Let us begin with a leucine. It sits in a loop of our target, an NTF2 fold immunity protein domain-containing protein from Pseudomonadota, and all three binding loops of our nanobody, its CDRs, converge on it. The structures and binding effects I describe are all computed, not measured in a laboratory.

Here is the target: MNERESPIQPMEPFDAQAFTLQFATLMNEWEAAFCAAWRAHGETYIHGAEEAIMAQYREKHEAIQRRYREQYREIFVRYCTDKVRKYGGPDGPMSAGMPTQYDGLNAETPCLCVQKNKNRIEVTWDIKTAILPRKIMFIILRRQQQWRIDSYKYQFTNETTWNNGIL

And here is the starting nanobody: EVQLVESGGGLVQAGGSLRLSCAASGFTFSGSVMGWYRQAPGKQRVVVASITSQGTGYYANSVKGRFTISRDNAKNTVYLQMNSLKPEDTAVYYCARGYGFRFRPLDSWGQGTQVTVSS

A model of the two together, with the target as the first chain:
Amino acid sequence: MNERESPIQPMEPFDAQAFTLQFATLMNEWEAAFCAAWRAHGETYIHGAEEAIMAQYREKHEAIQRRYREQYREIFVRYCTDKVRKYGGPDGPMSAGMPTQYDGLNAETPCLCVQKNKNRIEVTWDIKTAILPRKIMFIILRRQQQWRIDSYKYQFTNETTWNNGIL
Amino acid sequence: EVQLVESGGGLVQAGGSLRLSCAASGFTFSGSVMGWYRQAPGKQRVVVASITSQGTGYYANSVKGRFTISRDNAKNTVYLQMNSLKPEDTAVYYCARGYGFRFRPLDSWGQGTQVTVSS
């Protein structure tokens, strides 16, 4: 049975631009913090240390993984669809690097929002950094009256190919 | 296991040239975006050049026009040609996989290769 929208429309329409900006901002902050914590932990490694010291090193390694997994999952669940994913997802392998995945995406970045139908919005950010200038297109779907990011694609400025991103 | 091994650094006078190489293994190199990063003493590691899987290169403003990134997919190797070197280019240089990969190991930085540019 299709769930109809209420005849009473929401007072504020969904702001897809702001939604994807918030997502990208949180993801960049998470990735930078994770990368920094991981690097700092790695600098404490002592080659040839006694087993008790190595056990503490491994325990801290696992604690960092758990902390940043929890933060990643919280962002993912809030912003992304809950579909089963072959790659990525809230429980998929984590990675982090610099520059961050959405580096250069901020409030001043040119953005085009296109509502394709009542259940689909495409938000394209035109990132003009010196390193890997690219467009990122977020695909946002409405399911059960909630808008969530389902996927994204990216296209490098001097290329015509759109590549599938991994959330 | 991803392995990236940098080489080609050295001591050079200002205005000189060096060519860095990065040998890659443990992943599908031809489908990867690759980057060169550098870290000067007491500073953050920053990206200086990147290259897409299709061979398009991009550069930080501080090196544009002087550095050229390239790749040889048959040899699983990425290069950085550095010309008109300046003392501020002095750093340890690292290669790494770039954007779009969820499996870039957090601690995959190798020892890097030292570039020292004397005035």

Numbering runs sequentially along each chain and follows no antibody scheme, and that leucine is the target's Leu132. We compare each variant with the baseline, meaning the best design so far.

We start in the binder's CDR3, with R102L. Should this substitution be made, recognition of the target is predicted to deteriorate. Arg102 hydrogen-bonds to the target's Tyr72 and to the backbone of Pro93 and Leu167, while lying against Ile166 and Leu167. A leucine side chain can make none of those bonds, which may be the trouble, although this variant has no reliable pose to inspect.

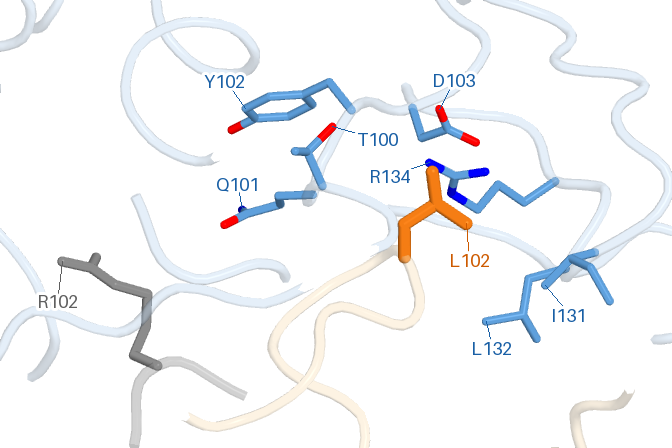
R102L laid onto the earlier design's pose, with the old side chain in gray, the new one in orange, and target residues including Gln101, Leu132 and Arg134 in blue. In every panel, a dashed line is a polar contact in that particular model; the discussion ignores those that don't recur across predictions.

The effect of R102M, judged against the baseline, is a reduction in predicted binding. Methionine is long and flexible like arginine, but lacks its charged, hydrogen-bonding tip. The pose is uncertain here too, so I can only infer that reach alone is insufficient. We keep Arg102.

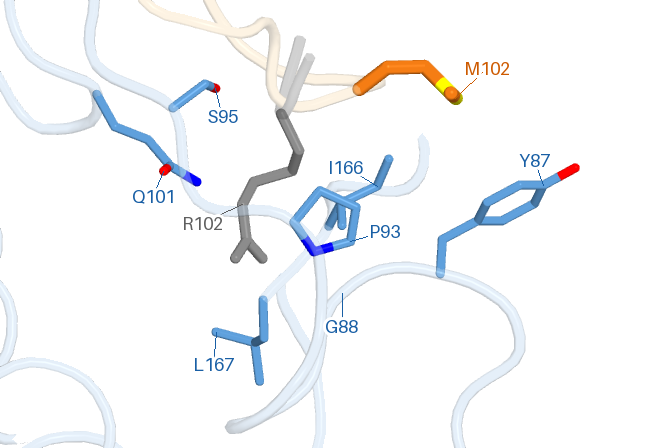
R102M, with target residues including Pro93, Ser95, Ile166 and Leu167.

Still in CDR3, the G98S variant far outperforms the baseline in modelled binding. Gly98 has no consistent contact with the target, and serine only grazes the target's Met98, Pro99 and Leu132. Other contacts shift, though. The binder's Tyr37 and Arg45 settle against Met98, and its Tyr99 gains a hydrogen bond to the backbone of target Gln101. Meanwhile, binder Val47 and Tyr99 leave Pro99, and Arg102 loses its bond to the Leu167 backbone. Serine, being less flexible than glycine, may work by reshaping the loop. We carry G98S forward.

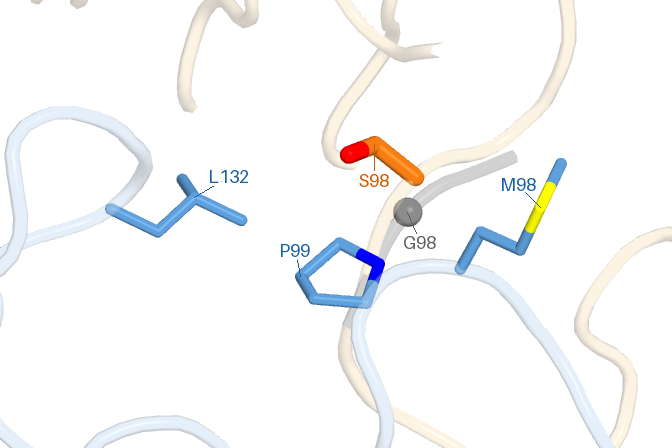
G98S, with the target's Met98, Pro99 and Leu132.

When Y99F is introduced next door, the predicted complex is about as tight as the baseline's. Tyr99 hydrogen-bonds to the target's Gln101 and Arg134. Phenylalanine gives up those bonds but still rests against Gln101, Leu132, Arg134, Tyr154 and Phe156. That suggests the ring matters more than its hydroxyl. With nothing gained, Tyr99 stays.

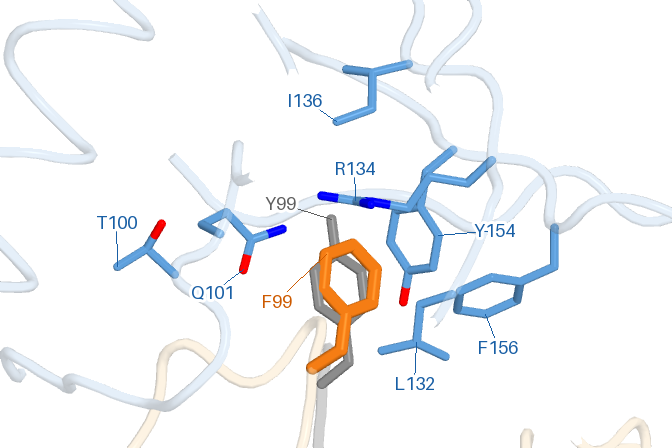
Y99F, among target residues including Gln101, Leu132, Arg134, Tyr154 and Phe156.

Now over to CDR2. What Q54Y does, basically, is reduce predicted binding sharply. The binder's Gln54 lies against the target's Glu159 and hydrogen-bonds to Thr161. A bulky, rigid ring may fit this polar loop less well than a flexible amide, but the variant cannot be placed with confidence, so that remains a guess. The baseline stands.

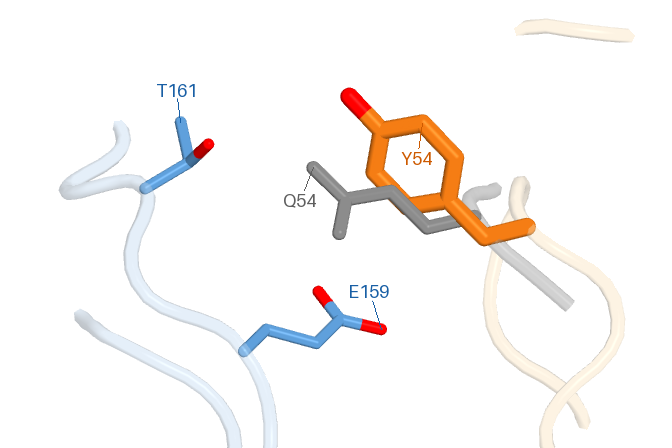
Q54Y, with the target's Glu159 and Thr161.

For Y58F, also in CDR2, the verdict on computed affinity is an improvement over the baseline. Tyr58 touches the target's Ile131, Leu132 and Pro133 and hydrogen-bonds to the backbone of Thr157. Phenylalanine loses that bond and the Ile131 contact, and sits against Leu132, Pro133, Phe156 and Thr157. The binder's Val33 also slips off Leu132. Plausibly, a ring with no hydroxyl to accommodate settles better into this largely nonpolar patch. Y58F joins G98S in the baseline.

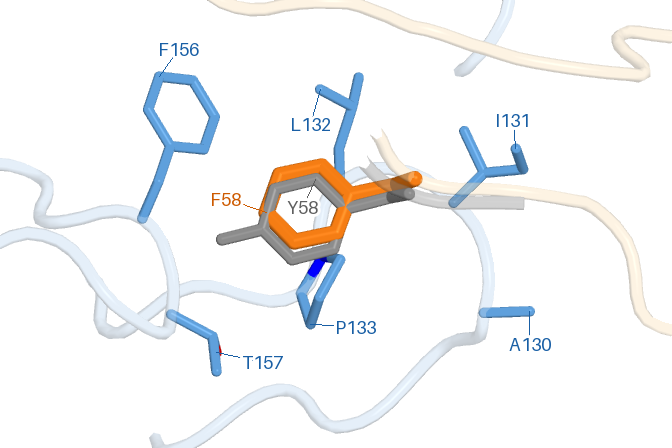
Y58F, with target residues including Leu132, Pro133, Phe156 and Thr157.

Back in CDR3, should we make Y99Q, recognition is expected to deteriorate severely. Glutamine merely brushes the target's Pro99, Gln101 and Leu132. Gone are tyrosine's hydrogen bonds and its packing against Arg134, Tyr154 and Phe156, and the binder's Arg45 loses touch with target Met98. Put this beside Y99F, and the likely lesson is that this position needs a broad aromatic surface that an amide cannot supply. We keep the tyrosine.

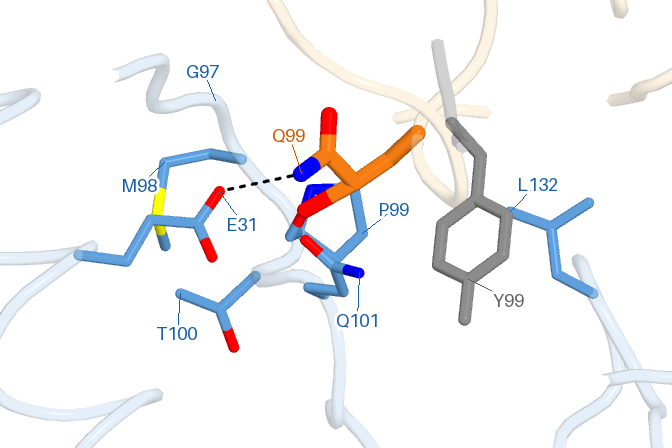
Y99Q, with target residues including Pro99, Gln101 and Leu132.

Further along CDR3, the effect of R104K is a reduction in modelled binding. In this baseline, Arg104 only skims the target's Met94, Ser95 and Ala96. Lysine keeps the positive charge, forms a salt bridge with target Glu31 and hydrogen-bonds to the backbone of Pro99. On paper that looks like a gain, so the contacts do not explain the result. Arg104 stays.

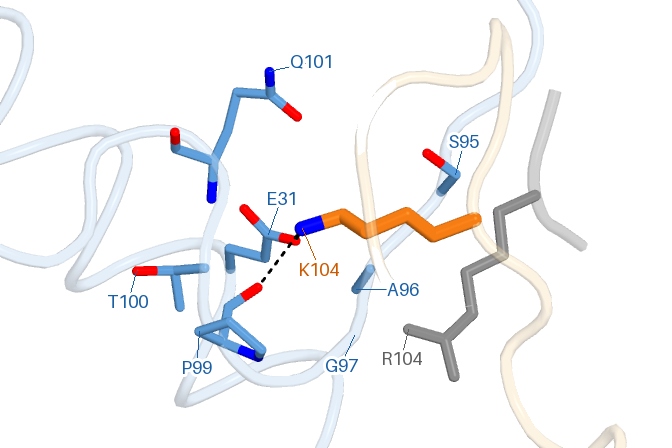
R104K, with target residues including Glu31, Ser95, Ala96 and Pro99.

The S98D variant, in the same loop, underperforms the baseline by a wide margin in predicted binding. Serine's light touch on the target's Met98, Pro99 and Leu132 gives way to no lasting contact. The binder's Tyr37 and Arg45 both let go of Met98, although Arg102 gains contacts with target Tyr72 and Ser95, and Arg104 with Ser95. Perhaps a negative charge here disturbs a loop arrangement that small, neutral serine supports. We retain Ser98.

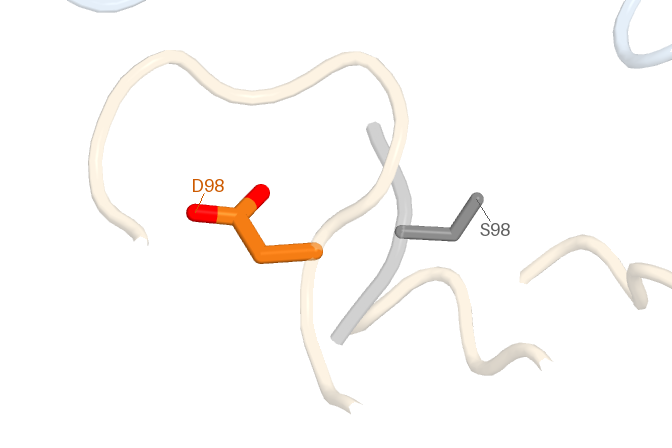
S98D, with the old binder laid onto the new pose and no target residue close enough to be drawn.

When T52I is introduced in CDR2, the complex is predicted to be much weaker. Thr52 nestles against the target's Phe156 and Glu159 and hydrogen-bonds to that glutamate. Isoleucine is branched in the same way, but is larger and has no hydroxyl. No dependable pose emerges, and either the missing bond or the extra bulk could be responsible. The baseline is unchanged.

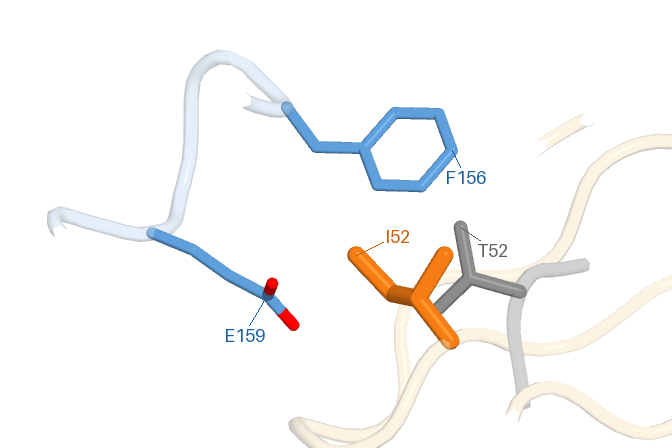
T52I, with the target's Phe156 and Glu159.

What Q54G does, two residues along, is cut computed binding steeply. In the current baseline, Gln54 leans on the target's Glu159, whereas glycine hardly reaches it. Removing the side chain may cost packing and loosen CDR2 as well. Since tyrosine also fares poorly, this spot seems to suit something of glutamine's intermediate size and polarity, and we leave it alone.

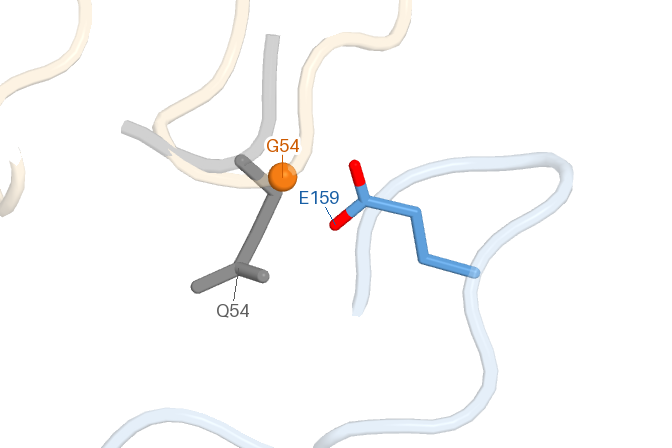
Q54G, with the target's Glu159.

For T52W, the verdict on predicted affinity is a large decline from the baseline. Tryptophan puts a double ring where the binder's small threonine meets target Phe156 and bonds to Glu159, and the variant has no trustworthy pose. Both substitutions at this position add bulk and remove the hydroxyl, so we cannot separate the two explanations. Thr52 stays.

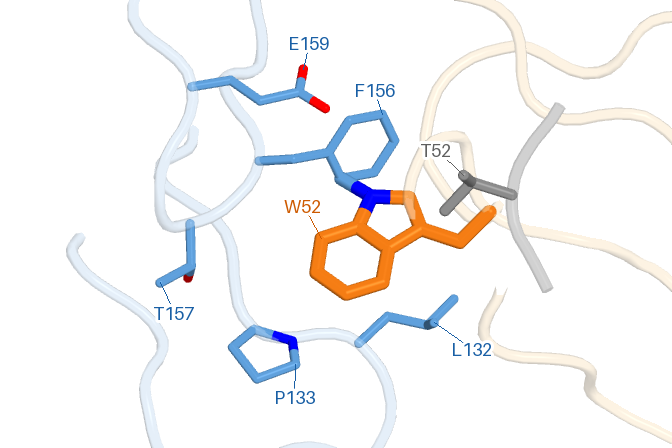
T52W, with the target's Leu132, Pro133, Phe156, Thr157 and Glu159.

Should G100P be made in CDR3, recognition of the target is predicted to improve. Gly100 scarcely meets the target's Tyr154, while proline rests its ring against it. Elsewhere, binder Val47 regains target Pro99 and binder Phe101 picks up Glu31 and Ser95, though Tyr37 and Arg45 no longer press on Met98. Proline may both add nonpolar contact and hold the loop in a useful shape. G100P enters the baseline alongside G98S and Y58F.

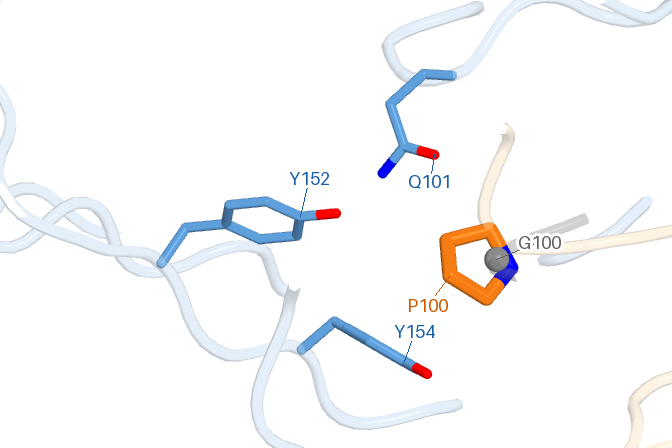
G100P, with the target's Gln101, Tyr152 and Tyr154.

Judged against that baseline, the effect of R102I is a reduction in expected binding. Here the Arg102 side chain hydrogen-bonds to the target's Tyr72 and the backbone of Gly89, Pro93 and Leu167. Isoleucine offers only packing, against Tyr87 and Ile166. Target Glu31 also loses its contact with binder Phe101 and its salt bridge with Arg104. As with leucine and methionine, a nonpolar side chain seems unable to replace arginine's bonding network, so arginine remains.

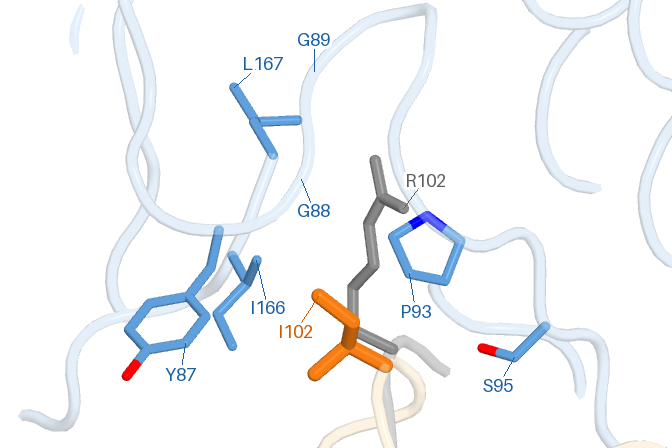
R102I, with target residues including Tyr87, Gly89, Pro93, Ile166 and Leu167.

One residue back in CDR3, the F101L variant roughly parallels the baseline in predicted binding. Leucine, like phenylalanine, touches the target's Glu31, Ser95 and Gln101, and its backbone keeps the hydrogen bond to Gln101. An aromatic ring appears dispensable here when another sizeable hydrophobic group fills the space. We stay with Phe101.

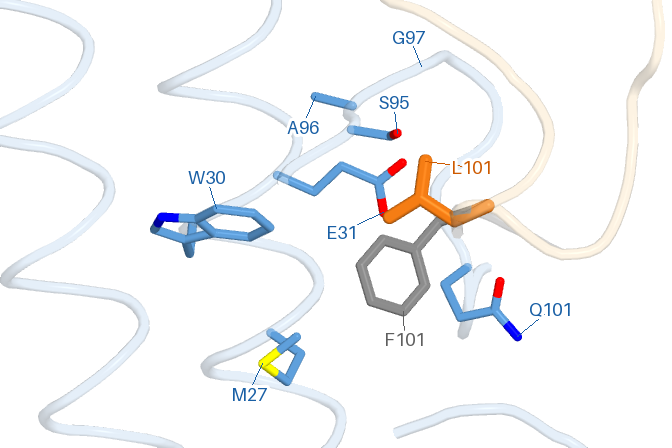
F101L, with target residues including Glu31, Ser95 and Gln101.

The best design overall, then, carries Y58F, G98S and G100P. Its predicted binding is far better than the start's, and its interface is modelled with confidence.

Here is its sequence: EVQLVESGGGLVQAGGSLRLSCAASGFTFSGSVMGWYRQAPGKQRVVVASITSQGTGFYANSVKGRFTISRDNAKNTVYLQMNSLKPEDTAVYYCARSYPFRFRPLDSWGQGTQVTVSS

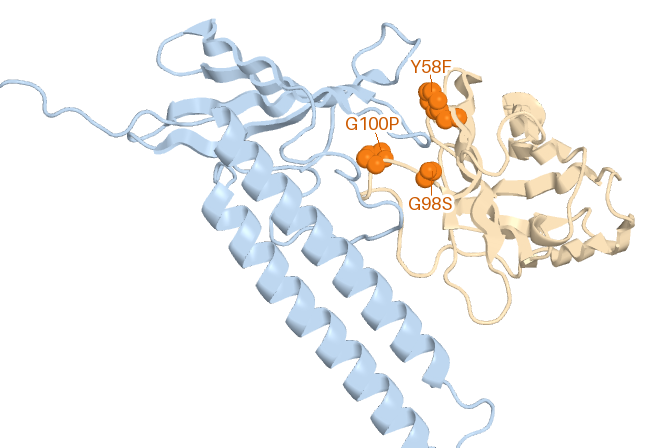
The whole final complex, with the target in pale blue, the binder in pale orange, and the side chains that differ from the start as orange spheres.

So what does this target want from a binder? In CDR2, the predictions favor a small hydroxyl-bearing threonine at 52 and a glutamine at 54, facing the target's Glu159 loop, with phenylalanine at 58 against Pro133 and Phe156. In CDR3, they favor serine at 98, an aromatic ring at 99 over the target's Leu132, Tyr154 and Phe156, proline at 100, and arginine at 102 to bond with the target's backbone. Position 101 accepts phenylalanine or leucine, while 104 prefers arginine to lysine for reasons that remain unclear. The binder's Leu106 and Asp107 also meet the target's Trp38, but no variant tests them.

And the predictions argue against bulky replacements at 52, tyrosine or glycine at 54, aspartate at 98, losing the ring at 99, and trading the arginine at 102 for a nonpolar side chain.